# Designing a nanobody against an Alteromonadales carrier domain

The binder covers an acidic, largely helical face of a carrier domain-containing protein from Alteromonadales, along with a neighboring loop. Nothing here was measured: every structure and outcome comes from a computational prediction.

Target sequence: MADFKEVYEEIVELILELKDFEEEDISAGMSFEELSLDSLDFIEMQVSMKKKFQVVIKPEVFESGEISTLSQMCDYVVSLQEEAVA

Starting nanobody: DVQLVESGGGLVHPGGSLRLSCAASGRTSHVLLDGWFRQAPGKDREFVAAITWNGRLTYYADSVQGRFTISRDNDKNSVYLQMNSLKPEDTAVYYCAASDDVPGPTLVEQYDYWGRGTQVTVSS

Folding the sequences together gives this model.
């Protein structure tokens, strides 16, 4: 089971591949808007999370506004793993 | 809910070395930045070194650059400060600190969790 740090590490690495940030520019409290994430970036994130952690992120999660920052996304992914194991 | 415990302090002659350890327990899963600060009598707490959760970024105060090395062991939830070529001005209480986020690694106010400190004394 991946914990928060393991999920955060993978998402940060993905953002660095997709966007023009330096690692020191990224913080856990940044919103998806501050990270300049668009719909294609979210699709890449969904693919990566399924490949790396075997979780399925529902598209409506991004649309609802309940999960809007990096740290919230990581907590969500961690929680999805716990549900799959149960 | 994060507990930090420093160890490894002591008395050493100038030019000597010490290795400080900071063991973390509790809700450590969200800790993304670990640092060391120090406070000499009558002075403000000052930044010494910091390291990110993945070890890729490290930061050092100018006064310790090249003499001190920060490192981490995520399996043991521990952070270390190797202090070489110690000088009398390094005498202080050394505190480990932790933060749930990375920006501002040199700023005391960015750190949410603190240990109680370990004394380092450099004297002939």
């Amino acid at each position: 089971m991946a914990d928060f740090k393991e999920v955060y590490e993978e998402i940060v690495e993905l953002i660095l591949e997709l966007k023009d940030f330096e690692e020191e520019d990224i913080s856990a409290g940044m919103s998806f808007e501050e990270l300049s994430l668009d719909s294609l970036d979210f699709i890449e994130m969904q693919v990566s999370m399924k490949k790396k952690f075997q979780v399925v992120i529902k598209p409506e999660v991004f649309e609802s506004g309940e999960i809007s920052t990096l740290s919230q996304m990581c907590d969500y992914v961690v929680s999805l793993q716990e549900e799959a194991v149960a | 809910d994060v507990q930090l415990v420093e160890s490894g302090g002591g008395l050493v002659h100038p030019g000597g070395s010490l290795r400080l350890s900071c063991a973390a327990s509790g809700r450590t899963s969200h800790v993304l930045l670990d640092g060391w600060f120090r406070q000499a009598p009558g002075k403000d707490r000052e930044f010494v070194a910091a390291i990110t959760w993945n070890g890729r970024l490290t930061y050092y105060a100018d006064s310790v650059q090249g003499r001190f090395t920060i490192s981490r062991d995520n399996d043991k939830n521990s952070v270390y400060l190797q202090m070489n070529s110690l000088k009398p001005e390094d005498t202080a209480v050394y505190y480990c600190a932790a933060s749930d986020d990375v920006p501002g690694p040199t700023l005391v106010e960015q750190y949410d969790y603190w240990g109680r400190g370990t004394q380092v004394t450099v004297s002939s």

Numbering runs sequentially along each chain, without an antibody scheme. Each round edits the best design so far and is compared with it.

## Round 1: position 53

The binder's Trp53, in CDR2, rests against the target's Lys5, Tyr8 and Glu9. What does tyrosine in place of Trp53 do?

Prediction: The variant outperforms the start in silico and is kept. Tyrosine keeps those partners, and the binder's Asp101 gains a hydrogen bond to the target's Ser27. The smaller ring may fit the helix more easily.

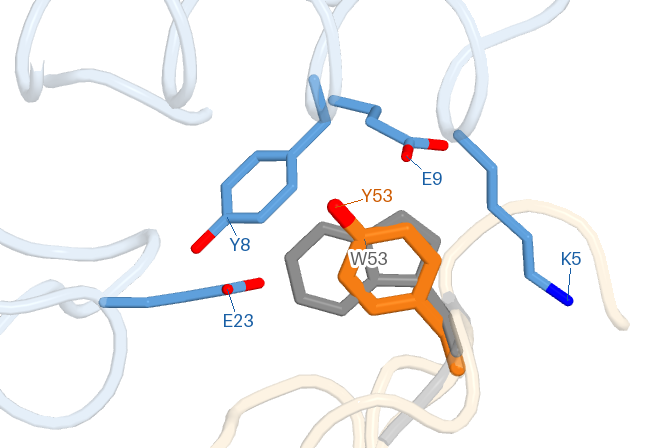
Tyrosine in place of Trp53 near Lys5, Tyr8, Glu9 and Glu23, with the old side chain gray, the new orange and target residues blue. These views use one predicted model apiece and draw its polar contacts as dashes; the text counts only contacts that most of the models share.

## Round 2: position 57

Leu57 in CDR2 lies against the target's Glu23 and Glu24. How does tryptophan in place of Leu57 fare?

Prediction: A large loss is predicted, with no reliable binding pose, so leucine stays. The bulky ring may be hard to accommodate in this version of the binder.

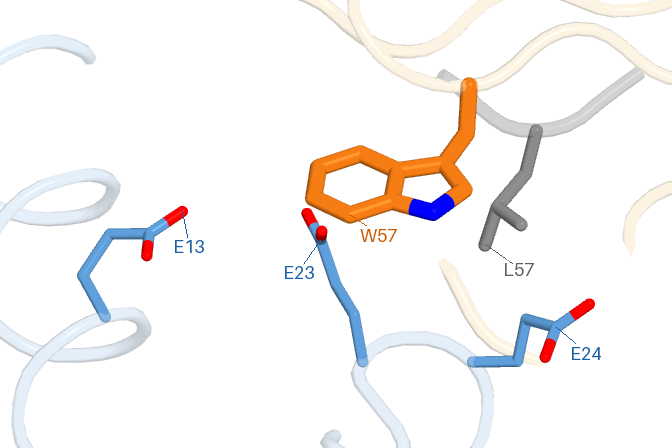
Tryptophan in place of Leu57, with the target's Glu13, Glu23 and Glu24.

## Round 3: position 30

His30 in CDR1 contacts the target's Phe4 and hydrogen-bonds to its Asp75. What follows from leucine in place of His30?

Prediction: The edit is computed to be strongly unfavorable and is dropped. No convincing complex emerges, perhaps because leucine offers neither a flat ring nor a hydrogen bond.

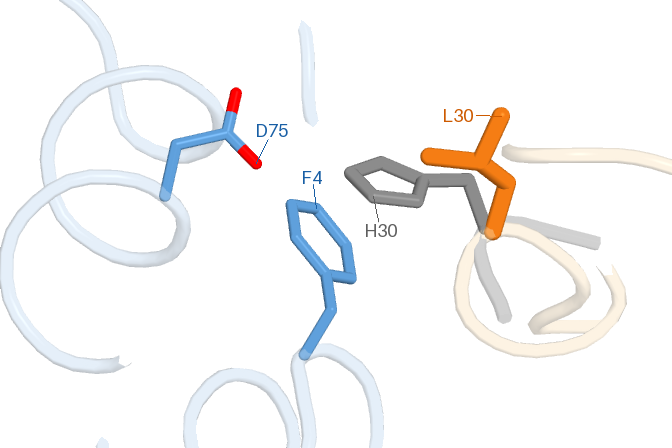
Leucine in place of His30, with the target's Phe4 and Asp75.

## Round 4: position 30

With the same target partners, Phe4 and Asp75, what about asparagine in place of His30?

Prediction: It underperforms badly in silico, leaving the pose uncertain, and histidine stays. Asparagine can hydrogen-bond, so the two substitutions together suggest that histidine's ring matters.

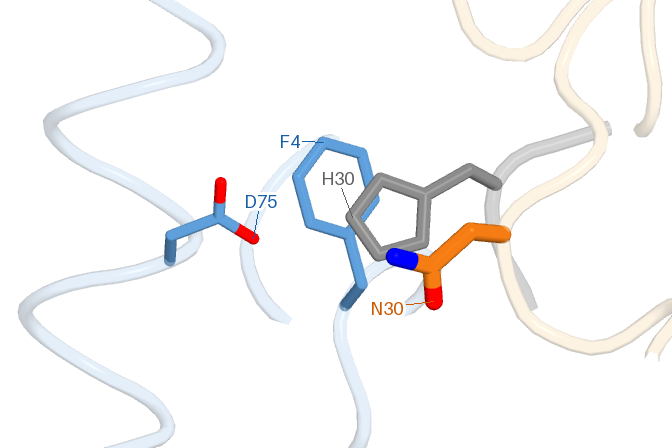
Asparagine in place of His30, with the target's Phe4 and Asp75.

## Round 5: position 56

Arg56 in CDR2 forms salt bridges with the target's Glu9 and Glu23. What is the effect of glutamine in place of Arg56?

Prediction: The predicted loss is large, and the edit is discarded. The binder finds no dependable placement, probably because the shorter, neutral glutamine cannot bridge these carboxylates.

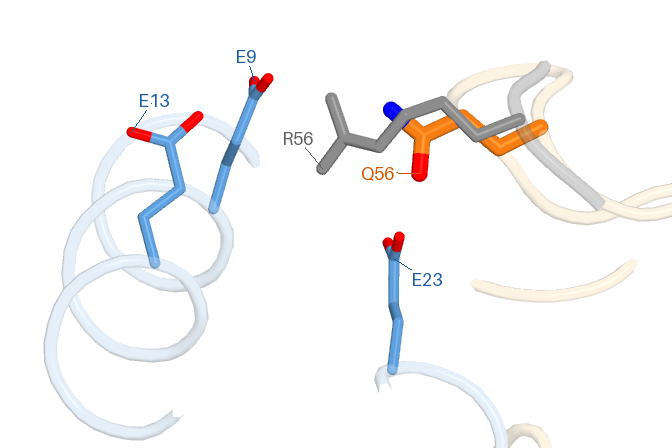
Glutamine in place of Arg56, with the target's Glu9, Glu13 and Glu23.

## Round 6: position 103

Pro103 in CDR3 sits against the target's Ser27. What happens with glycine in place of Pro103?

Prediction: Little changes in silico, and proline is retained. Glycine only grazes Ser27, and the binder's Asp101 loses its hydrogen bond there. The binder's Val102 now meets Ser27, which may compensate.

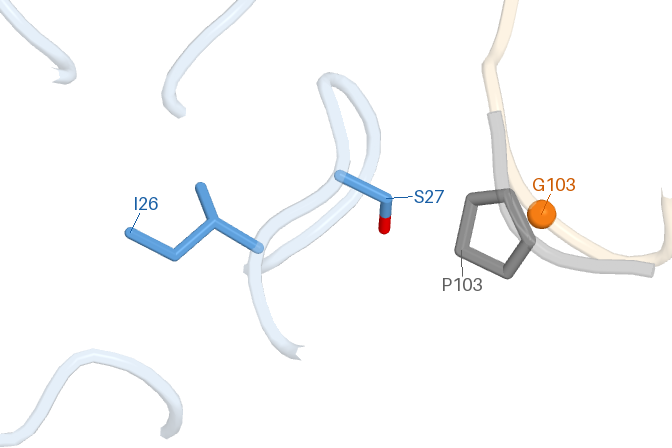
Glycine in place of Pro103, with the target's Ile26 and Ser27.

## Round 7: position 100

Asp100 in CDR3 only brushes the target's Ala28. How does valine in place of Asp100 compare?

Prediction: This is a predicted gain, and it is carried forward. Valine makes equally scant contact, while the binder's Asn54 picks up a hydrogen bond to the target's Glu9. Removing a negative charge may help against an acidic target.

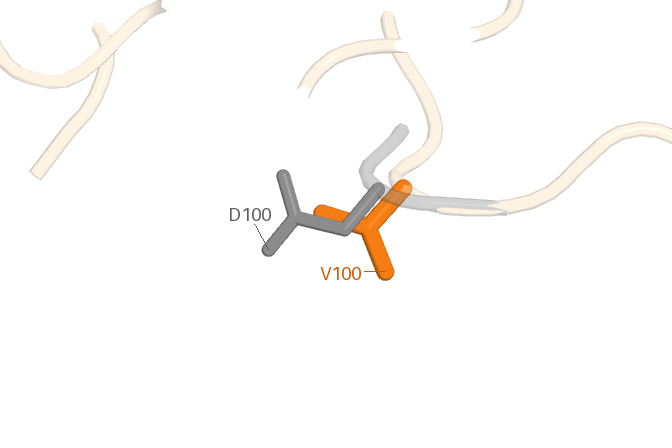
Valine in place of Asp100, with no target residue close enough to draw.

## Round 8: positions 59 and 112

Tyr59 in CDR2 grazes the target's Glu24, and Asp112 in CDR3 has no lasting target contact. What comes of proline in place of Tyr59 together with alanine in place of Asp112?

Prediction: The pair is computed to be strongly favorable, and both are kept. Neither new residue holds a steady contact, but the interface shifts. The binder's Ser29 meets the target's Asp3 and forms a backbone hydrogen bond with Lys5, which the binder's Leu32 now also contacts. The binder's His30 and Val31 lose their hydrogen bonds to Asp75 and Lys5, respectively, and Tyr53 leaves Tyr8. Altered loop shape or reduced negative charge could be responsible, but neither edit can be credited alone.

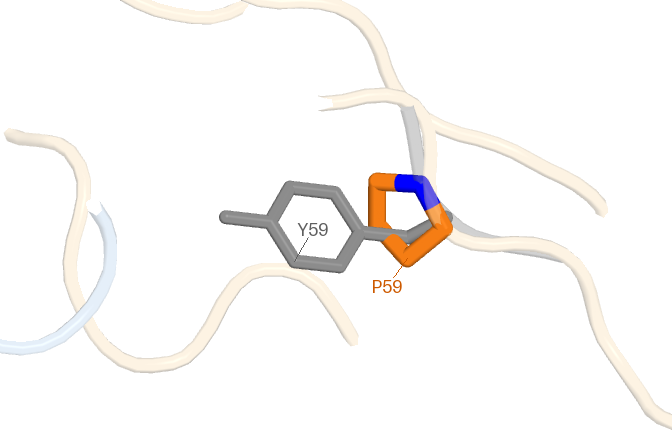
Proline in place of Tyr59, with the old binder laid onto the new pose and no target residue close enough to draw.

## Round 9: position 53

Tyr53 now lies against the target's Lys5, Glu6 and Glu9. What does tryptophan in place of Tyr53 do here?

Prediction: It underperforms in silico, so tyrosine stays. Tryptophan trades Glu6 for Tyr8, and CDR1 returns to its earlier contacts. The binder's Asn54 gains a hydrogen bond to the target's Glu23, but as in round 1, the smaller ring seems to fit better.

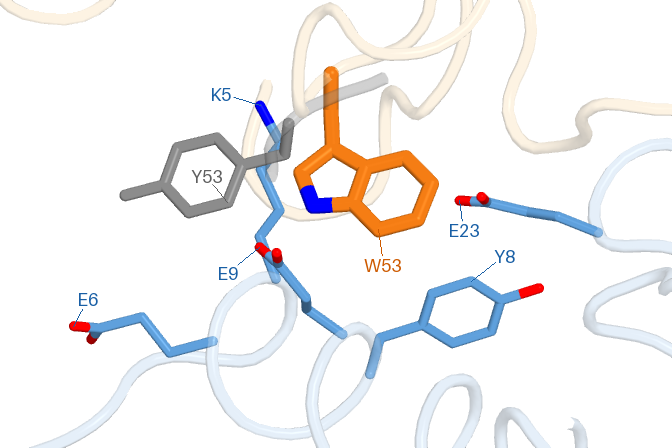
Tryptophan in place of Tyr53, with the target's Lys5, Glu6, Tyr8, Glu9 and Glu23.

## Round 10: position 53

Against that same patch of Lys5, Glu6 and Glu9, how does aspartate in place of Tyr53 fare?

Prediction: The result is a large predicted loss without a trustworthy pose, and the edit is dropped. Aspartate likely sacrifices ring packing while bringing negative charge near the glutamates.

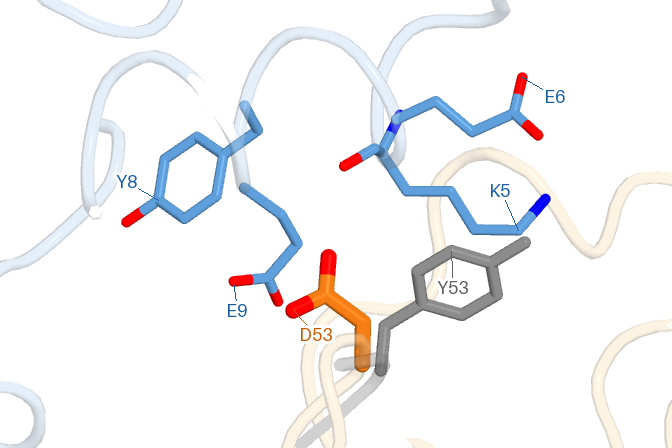
Aspartate in place of Tyr53, laid onto the earlier design's pose, with the target's Lys5, Glu6, Tyr8 and Glu9.

## Round 11: positions 33 and 53

Leu33 in CDR1 has no stable target contact, while Tyr53 covers the target's Lys5, Glu6 and Glu9. What about alanine in place of Leu33 plus tryptophan in place of Tyr53?

Prediction: The combination underperforms severely in silico, its pose unresolved, and neither edit is kept. Tryptophan alone cost less, so Leu33 may support the loops from within.

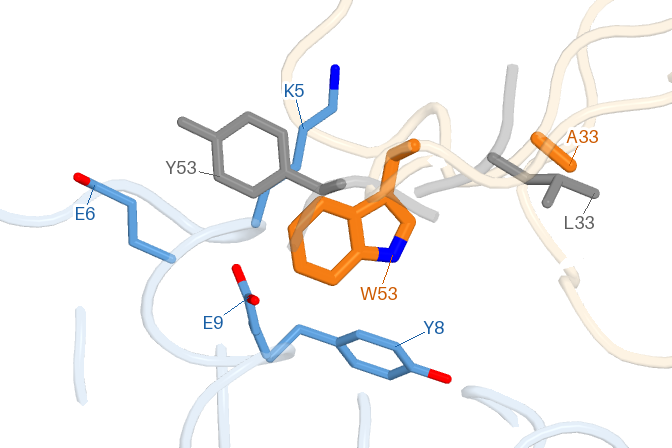
Alanine in place of Leu33 and tryptophan in place of Tyr53, with the target's Lys5, Glu6, Tyr8 and Glu9.

## Round 12: position 32

Leu32 in CDR1 nestles against the target's Lys5 and Tyr8. What follows from phenylalanine in place of Leu32?

Prediction: This is computed to be highly unfavorable, and leucine remains. No credible pose is found, possibly because the rigid ring crowds a snug site.

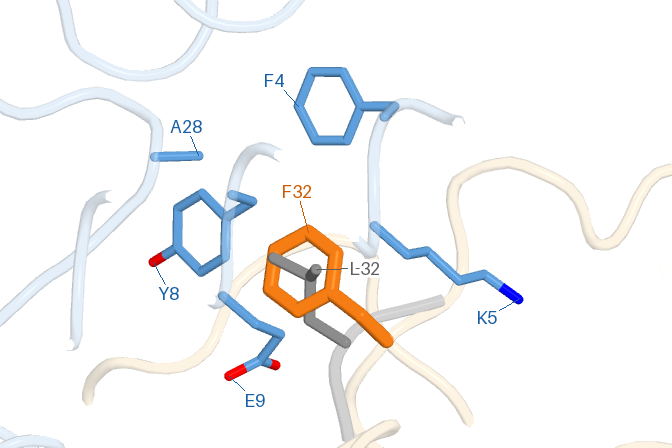
Phenylalanine in place of Leu32, with the target's Phe4, Lys5, Tyr8, Glu9 and Ala28.

## Round 13: position 103

Pro103 now contacts the target's Ile26 and Ser27. How does tyrosine in place of Pro103 compare?

Prediction: A large predicted loss rules it out. Tyrosine only skims Ser27, and the CDR1 contacts gained in round 8 give way to the earlier ones. Since glycine was tolerated earlier, bulk is the likelier problem.

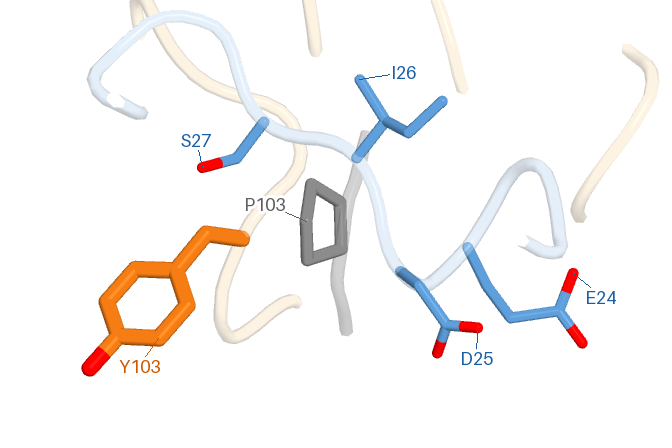
Tyrosine in place of Pro103, with the target's Glu24, Asp25, Ile26 and Ser27.

## Round 14: positions 56 and 57

Arg56 bridges the target's Glu9 and Glu23 and also touches Glu13 and Leu16, while Leu57 rests on Glu24. What happens with glutamine in place of Arg56 and lysine in place of Leu57?

Prediction: The pair underperforms by a wide margin in silico and is discarded. Lysine forms a salt bridge with Glu24, but glutamine hardly reaches Glu9, and CDR1 reverts to its earlier contacts. Round 5 suggests that losing arginine could account for this.

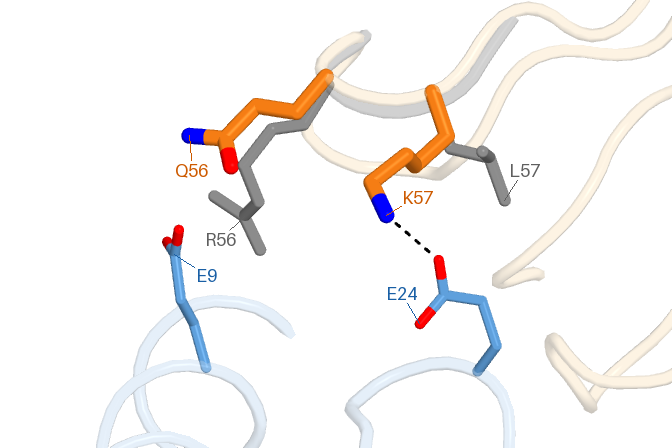
Glutamine in place of Arg56 and lysine in place of Leu57, with the old binder laid onto the new pose and the target's Glu9 and Glu24.

## Round 15: position 31

Val31 in CDR1 makes only glancing contact with the target's Lys5. What does leucine in place of Val31 do?

Prediction: The edit is computed to be unfavorable, so valine stays. Leucine touches Lys5 just as lightly, and the contacts do not explain the loss.

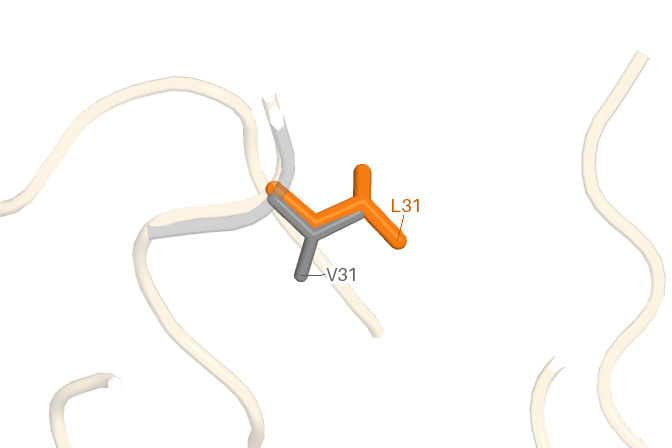
Leucine in place of Val31, with no target residue close enough to draw.

## Round 16: position 57

Leu57 rests on the target's Glu24. How does tryptophan in place of Leu57 fare in the present design?

Prediction: It brings a predicted gain and is kept. Tryptophan spans Glu23 and Glu24, and the binder's Thr52 now contacts Glu23. The same edit lost heavily in round 2, so the intervening changes may have made room for the ring.

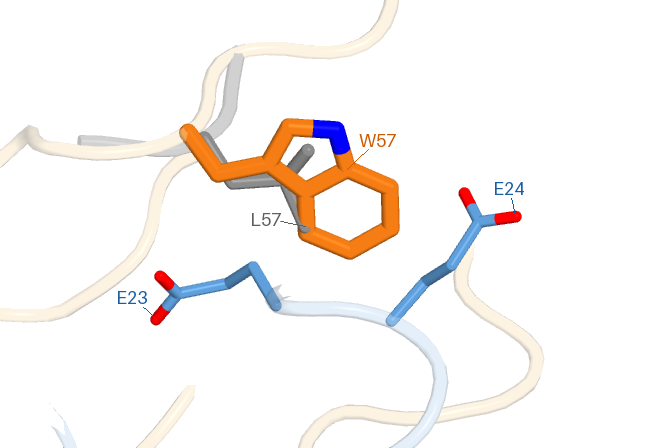
Tryptophan in place of Leu57, with the target's Glu23 and Glu24.

## What this target wants from a binder

The best design overall carries Tyr53, Trp57, Pro59, Val100 and Ala112. It far outperforms the start in silico, and its interface is predicted with confidence.

Final nanobody: DVQLVESGGGLVHPGGSLRLSCAASGRTSHVLLDGWFRQAPGKDREFVAAITYNGRWTPYADSVQGRFTISRDNDKNSVYLQMNSLKPEDTAVYYCAASVDVPGPTLVEQYAYWGRGTQVTVSS

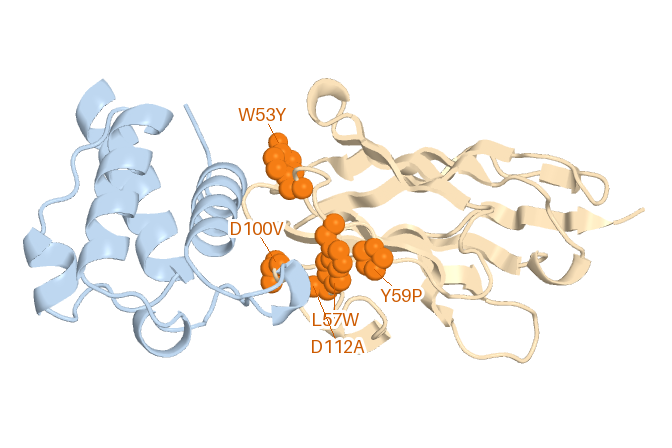
The final complex, with the target pale blue, the binder pale orange and side chains that differ from the start as orange spheres.

In CDR2, the predictions favor arginine at 56 between the target's Glu9 and Glu23, and tyrosine at 53 along Lys5, Glu6 and Glu9. Tryptophan at 57 suits Glu23 and Glu24, but only with the other edits present.

In CDR1, they favor histidine at 30 against the target's Phe4 and leucine at 32 against Phe4, Lys5 and Tyr8, with the backbone of Thr28 and Ser29 holding Lys5. In CDR3, Asp101 hydrogen-bonds to the target's Ser27 and Ala28, and a compact residue at 103 suits the Ile26–Ser27 loop. At the margins, Val100 and the Pro59–Ala112 pair are favored, perhaps partly for shedding negative charge.

The predictions argue against neutralizing Arg56, replacing His30, placing an acid at 53, trimming Leu33, or adding bulk at 31, 32 or 103.